# Fitting a nanobody to a PepSY domain

How can a protein grip a surface where greasy side chains lie among polar groups and exposed backbone? It has to cover the nonpolar patches while replacing the hydrogen bonds that buried polar atoms would otherwise make with water. The target here, a PepSY domain-containing protein, poses this problem where the end of a helix meets strands and their adjoining loops. None of these binders has been made or tested, so all structures and binding effects are predictions.

Target sequence: MASVSSKEDIERESKRVIGALYGNVTDFKVNETFQIPEKGPRQAWDVQVRFMLNGLKYTVDLEIQEKDGQVTNARLLDTMTPL

Starting nanobody (VHH): EVQLVESGGGLVQPGGSLRLSCAASGRLSDYNVVAWYRQAPGKGRELVAGINSRGRTAYADSVKGRFTISRDNAKNTLYLQMNSLRPEDTAVYYCVAIRFSYLRGVVSGNGLKEYWGQGTLVTVSS

In silico complex, binder last:
Amino acid sequence: MASVSSKEDIERESKRVIGALYGNVTDFKVNETFQIPEKGPRQAWDVQVRFMLNGLKYTVDLEIQEKDGQVTNARLLDTMTPL
Amino acid sequence: EVQLVESGGGLVQPGGSLRLSCAASGRLSDYNVVAWYRQAPGKGRELVAGINSRGRTAYADSVKGRFTISRDNAKNTLYLQMNSLRPEDTAVYYCVAIRFSYLRGVVSGNGLKEYWGQGTLVTVSS
């Protein structure tokens, strides 16, 4: 997989991963993005995404490696959050 | 893996009320969302109402103000109070428990598990 270093890369890769993990979602949005580590050379992205699935709203946190776009962590943060 | 058994369905006249129950074989608090879905004859399944582990609720627009979802964690039971019933509410109602899997490593599998009850029929007809 290609490196993930831009906003466009983050959106593309996070949407792909969410589709692979959870299936067909709607209203997909990258809500927040943070670098990892917080200080120093960037190695990964902490990406908060929101989407609709089967009538319900979800907020998921992804950890995406910059070098190859590999997702190393996916965690549900909340559901039914206002969009 | 949880087993879900719905009850409380039946025949009711328009304007009437029913209360659906869903008994779970395990702790409903272990699931991120528990919800009611319904399926009318010849149609797909649609969300009716959901409640998350923090108690936040969501409702389909068609049932807002008429239906109330609630949960009793001590009894491991999900409820749907249905008031002001209409013929278009006729459907099989399903209880669903939804759990998100925590993932580490390369993403290659399903991150969401759904557990469905067998359903209970609600018929609204004069």

Residues are numbered sequentially along each chain, without an antibody scheme. Of the binder's three variable loops, CDR1 meets target Leu76, Thr79 and Met80, CDR2 lies along Asp78 to Met80, and CDR3 spreads over a region that includes Leu21, Tyr22 and Ala74. Each mutant is compared with the baseline, the best design up to that point.

## 1. Gly50Met

What happens to binding with Gly50Met? It is predicted to get much weaker, so glycine stays. Binder Gly50, in CDR2, only grazes target Met80, and the methionine mutant cannot be placed reliably on the target. Glycine has no side chain, so a plausible inference is that this spot lacks room for a long one.

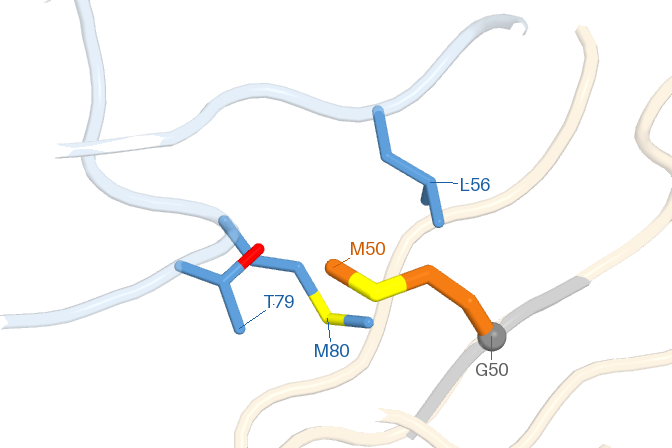
Gly50Met is laid onto the earlier design's pose, with the old residue in gray, the new side chain in orange and target Leu56, Thr79 and Met80 in blue. In every panel, a dashed line is a polar contact in that particular model; the discussion ignores those that don't recur across predictions.

## 2. Ile98Val

How does the Ile98Val mutant bind compared with the baseline? It is predicted to bind more weakly, and is dropped. Ile98 in CDR3 makes marginal contact with target Tyr58. Valine is one carbon smaller and might leave a gap or support the loop less well, but the mutant has no dependable pose in which to check this.

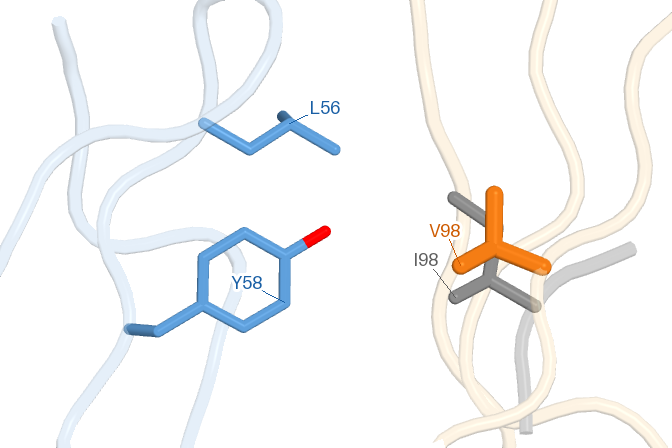
Ile98Val is shown with target Leu56 and Tyr58.

## 3. Val107Leu

Does Val107Leu favour or disfavour binding? In the prediction it does neither, and valine remains. Either side chain at this CDR3 position rests against target Leu21. Nearby, binder Tyr102 gains contact with target Leu21 and Val71 and a hydrogen bond to the Val71 backbone, while binder Leu103 leaves Leu21. These changes may roughly cancel.

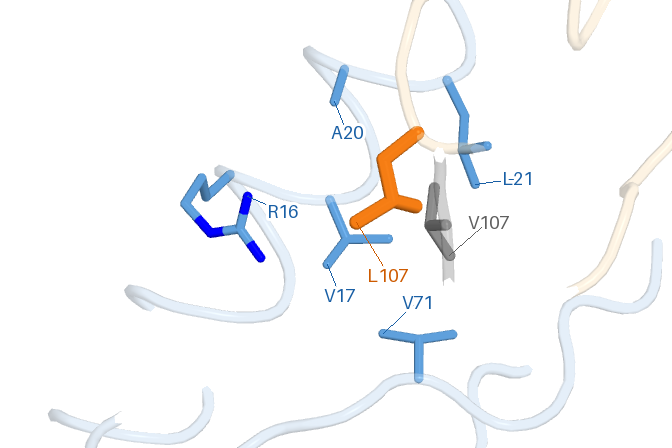
Val107Leu is shown with target Arg16, Val17, Ala20, Leu21 and Val71.

## 4. Leu112Ile

Does Leu112Ile undermine what the baseline already does well? Yes, predicted binding weakens, so leucine is kept. Leu112 in CDR3 lies against target Tyr22, whereas the mutant's placement is uncertain. The two side chains are equal in size, but isoleucine branches closer to the backbone, which suggests that shape matters here.

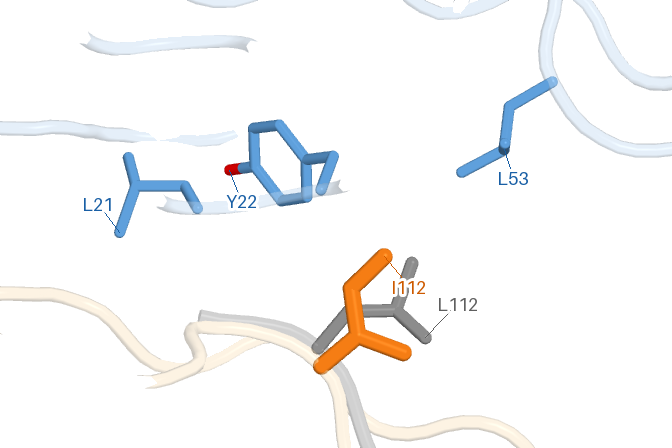
Leu112Ile is shown with target Leu21, Tyr22 and Leu53.

## 5. Arg54Lys

Would Arg54Lys be a gain or a loss for binding? It is a predicted gain, and Lys54 joins the baseline. In CDR2, the old arginine brushes target Asp78 and the new lysine brushes target Leu77. Both are positively charged, and such faint contacts do not explain the improvement.

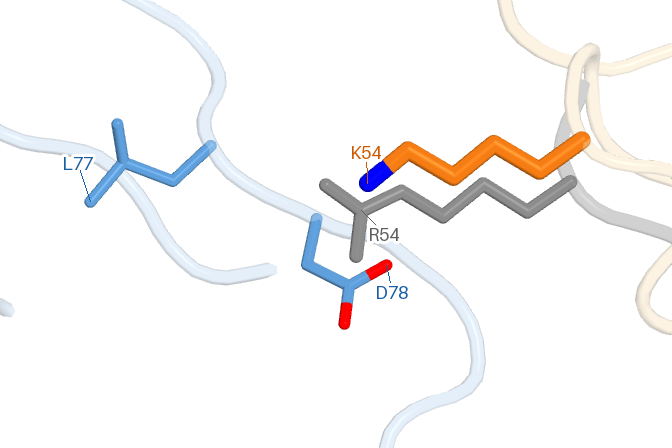
Arg54Lys is shown with target Leu77 and Asp78.

## 6. Arg104Lys

What happens to binding with Arg104Lys? The prediction is roughly unchanged, and arginine stays. Either residue at this CDR3 position only skims target Thr72 and Asn73. The substitution preserves the charge and seems to have little interaction to disturb.

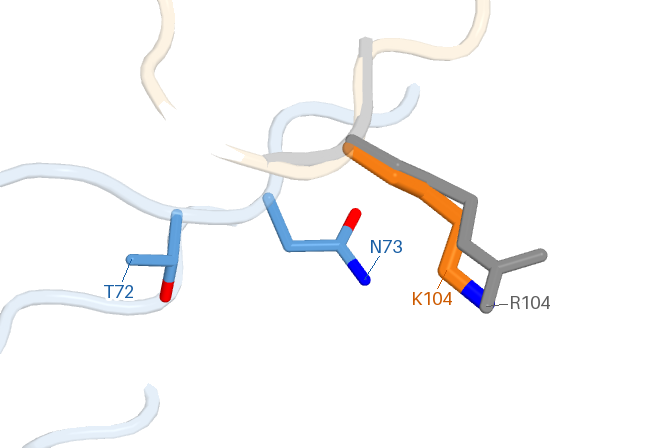
Arg104Lys is shown with target Thr72 and Asn73.

## 7. Asn32Asp

How does the Asn32Asp mutant bind relative to the baseline? It is predicted to bind more tightly, so Asp32 is carried forward with Lys54. This CDR1 residue sits against target Leu76 before and after. Aspartate has nearly the shape of asparagine but carries a negative charge. The benefit may therefore be electrostatic, although no new salt bridge appears to account for it.

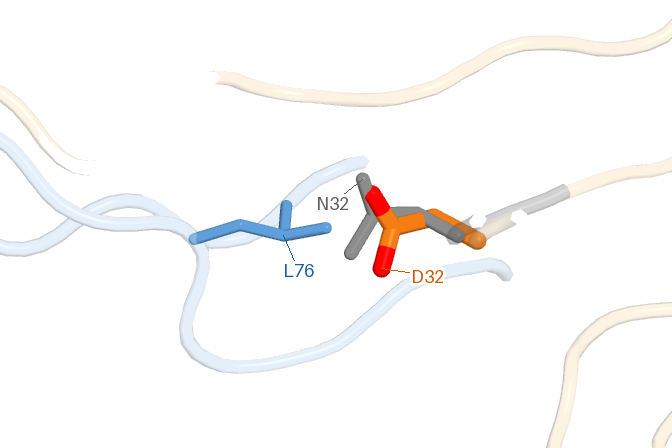
Asn32Asp is shown with target Leu76.

## 8. Gly111Leu

Does Gly111Leu favour or disfavour binding? It strongly disfavours predicted binding, and glycine is retained. Gly111 in CDR3 forms a backbone-to-backbone hydrogen bond with target Leu21. Leucine keeps that bond and adds packing against target Leu21 and Tyr22, but binder Leu103 loses its contact with Leu21.

That same contact disappears in Val107Leu with no net penalty, so it is unlikely to be the whole explanation. The loop may need the close approach or unusual backbone angles that glycine allows.

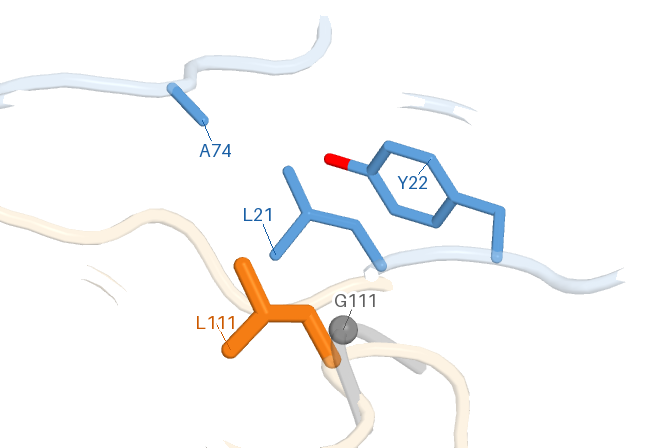
Gly111Leu is shown with target Leu21, Tyr22 and Ala74.

## 9. Val106Ile

Does Val106Ile undermine the baseline's hold on the target? No, it is predicted to keep pace, though it is not adopted. In the current baseline, Val106 in CDR3 only just reaches target Gln70 and Val71. The larger isoleucine makes fuller contact with Gln70, but extra hydrocarbon against this polar residue apparently adds little.

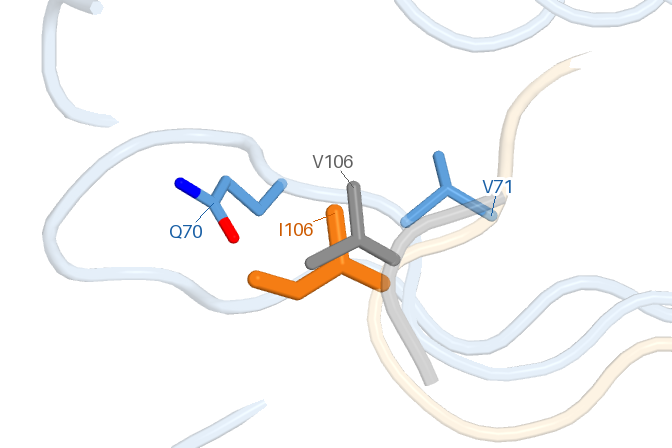
Val106Ile is shown with target Gln70 and Val71.

## 10. Asp32Ile

Would Asp32Ile be a gain or a loss? It is a large predicted loss, so aspartate stays. Isoleucine still meets target Leu76, while target Tyr58 loses contact with binder Phe100 and gains it with binder Leu112. A greasy partner might seem ideal for a leucine, yet this CDR1 position appears to prefer a small polar residue, perhaps because branched bulk disturbs the neighbouring packing.

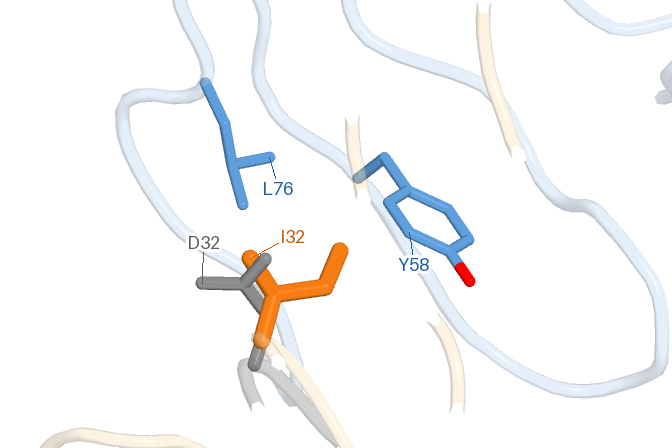
Asp32Ile is shown with target Tyr58 and Leu76.

## 11. Thr57Trp

What happens to binding with Thr57Trp? Very little, according to the prediction, and threonine remains. Both residues at this CDR2 position make only glancing contact with target Met80, and in the mutant binder Arg56 no longer lies against that methionine. The large ring seems to find no additional surface to cover.

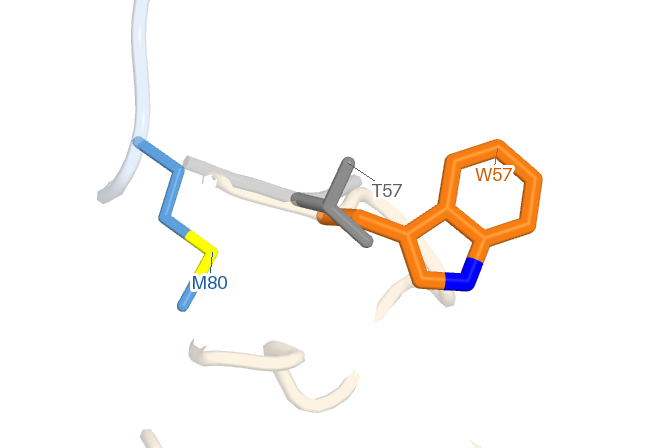
Thr57Trp is shown with target Met80.

## 12. Tyr102Phe

How does the Tyr102Phe mutant compare with the baseline? Its computed binding is weaker, so tyrosine is kept. In the baseline, Tyr102 of CDR3 hydrogen-bonds to target Asn73 and rests against Asn73 and Arg75. Phenylalanine, which lacks the hydroxyl, loses that bond and instead contacts target Leu21 and the stretch from Val71 to Ala74.

Binder Leu103 also loses its contact with target Leu21 and its backbone hydrogen bond with Ala74, and binder Gly105 loses its backbone bond with target Thr72. The hydroxyl may help keep the loop aligned with the target strand.

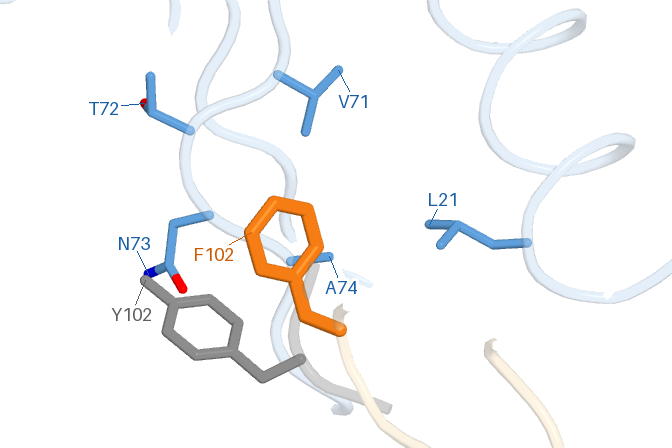
Tyr102Phe is shown with the old binder laid onto the new pose, beside target Leu21, Val71, Thr72, Asn73 and Ala74.

## 13. Tyr102Trp

Does Tyr102Trp favour or disfavour binding? It is predicted to disfavour it heavily, and tyrosine again stays. Tryptophan lies against target Asn73, Ala74 and Arg75 but does not reproduce tyrosine's hydrogen bond to Asn73. Both aromatic replacements lack that bond, suggesting that a ring alone is insufficient. Tryptophan's bulk may add a further cost.

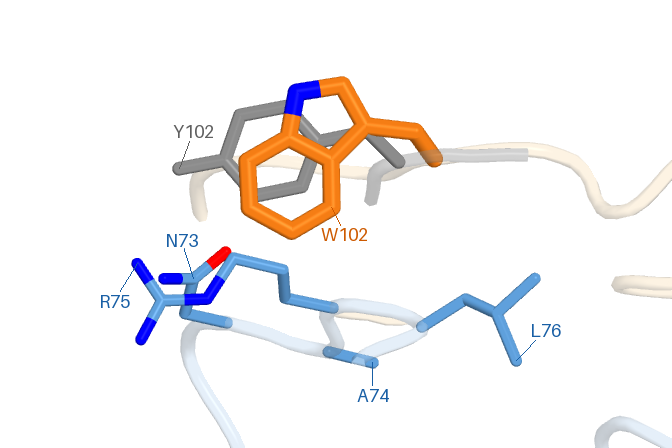
Tyr102Trp is shown with target Asn73, Ala74, Arg75 and Leu76.

## 14. Asp32Tyr

Does Asp32Tyr undermine what the baseline does well? Yes, predicted binding falls sharply, and the mutant is discarded. Binder Asp32 contacts target Leu76, but with tyrosine no trustworthy arrangement of the complex emerges. Together with Asp32Ile, this suggests that larger, less polar side chains suit the position poorly.

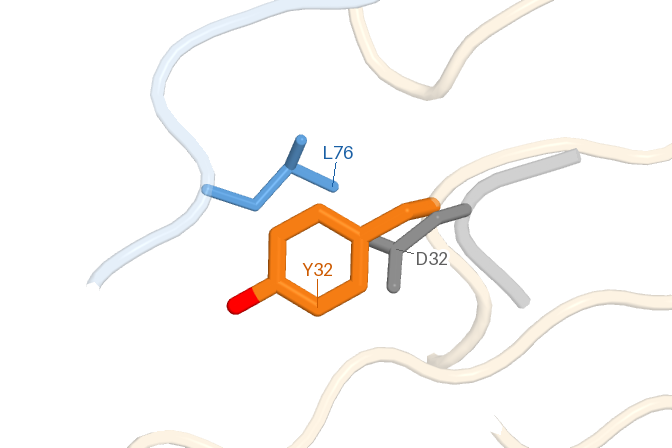
Asp32Tyr is shown with target Leu76.

## 15. Val33Ile

Would Val33Ile be a gain or a loss? It is a computed loss, so valine remains. Val33 in CDR1 sits against target Thr79 and Met80. Isoleucine retains these partners and also reaches target Leu56 and Tyr58. The wider contact does not explain the loss, although the added carbon could be crowding an already snug fit.

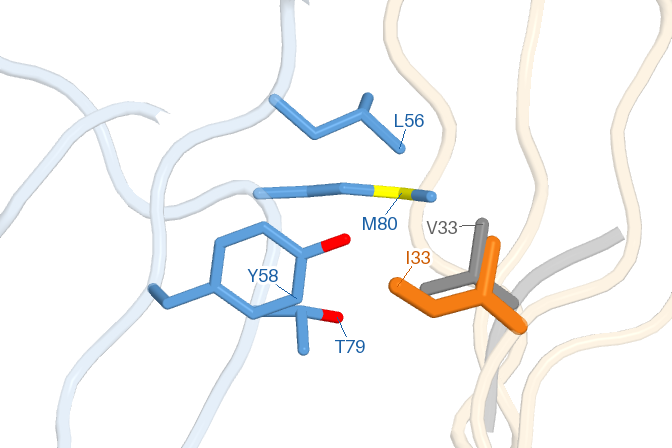
Val33Ile is shown with target Leu56, Tyr58, Thr79 and Met80.

## 16. Arg56Pro

What happens to binding with Arg56Pro? It is expected to become far weaker, and arginine is kept. Arg56 in CDR2 forms a salt bridge with target Asp78 and leans on Met80, while the mutant yields no convincing bound structure. Proline removes the charge and reach of arginine and restricts the backbone, any of which could contribute.

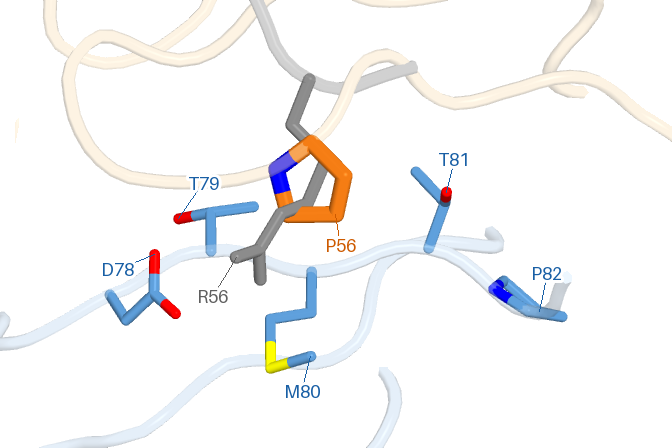
Arg56Pro is shown with target Asp78, Thr79, Met80, Thr81 and Pro82.

## 17. Val106Pro

How does the Val106Pro mutant bind compared with the baseline? It is predicted to bind more tightly, and Pro106 is adopted. Where valine grazes target Gln70 and Val71, proline settles against Gln70. Isoleucine makes that contact too without benefit, so the gain more plausibly comes from proline's ring holding CDR3 in a suitable shape.

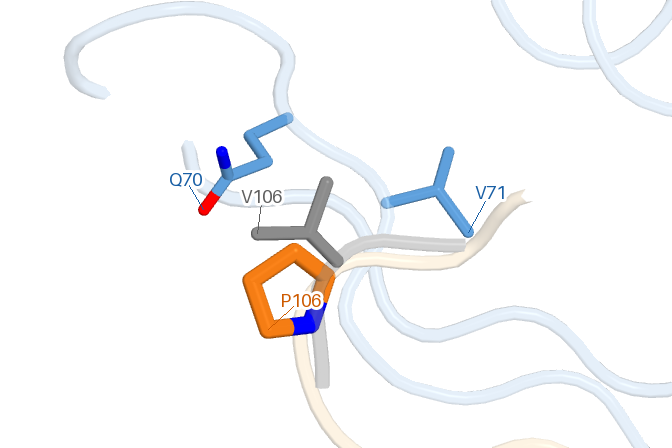
Val106Pro is shown with target Gln70 and Val71.

## The resulting design and what the target wants

The best design combines Asn32Asp, Arg54Lys and Val106Pro. It is predicted to bind far better than the starting nanobody, though its interface is modelled with only moderate confidence.

Final sequence: EVQLVESGGGLVQPGGSLRLSCAASGRLSDYDVVAWYRQAPGKGRELVAGINSKGRTAYADSVKGRFTISRDNAKNTLYLQMNSLRPEDTAVYYCVAIRFSYLRGPVSGNGLKEYWGQGTLVTVSS

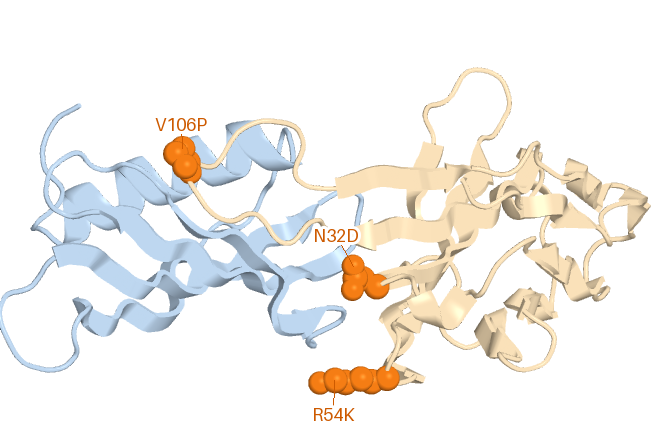
The whole final complex is shown with the target in pale blue, the binder in pale orange and the side chains that differ from the start as orange spheres.

The predictions favour a CDR3 that pairs its backbone with the target's. In the final model, binder Leu103, Gly105, Val107 and Gly111 make backbone hydrogen bonds with target Ala74, Thr72, Val71 and Leu21, respectively. Within this loop, the preferred residues are a tyrosine at 102 to bond with target Asn73, a rigid proline at 106 and a glycine at 111.

The modelled nonpolar contacts appear to depend on shape. Binder Leu112 against target Tyr22, Val33 against Thr79 and Met80, and Ile98 near Tyr58 each outperform a close relative. Binder Phe100 covers target Tyr22, Tyr58 and Leu76, while framework Tyr37 and Leu47 meet target Asn54 to Leu56, although no mutant probes these three binder positions.

Among the binder's polar residues, the predictions favour a small acidic side chain at 32, lysine at 54 and an arginine at 56 that pairs with target Asp78. They argue against adding bulk at binder positions 32, 33, 50 and 111, exchanging Tyr102 for phenylalanine or tryptophan, or putting proline at 56. On this surface, they reward preserving the close fit and polar pairings over simply touching more of the target.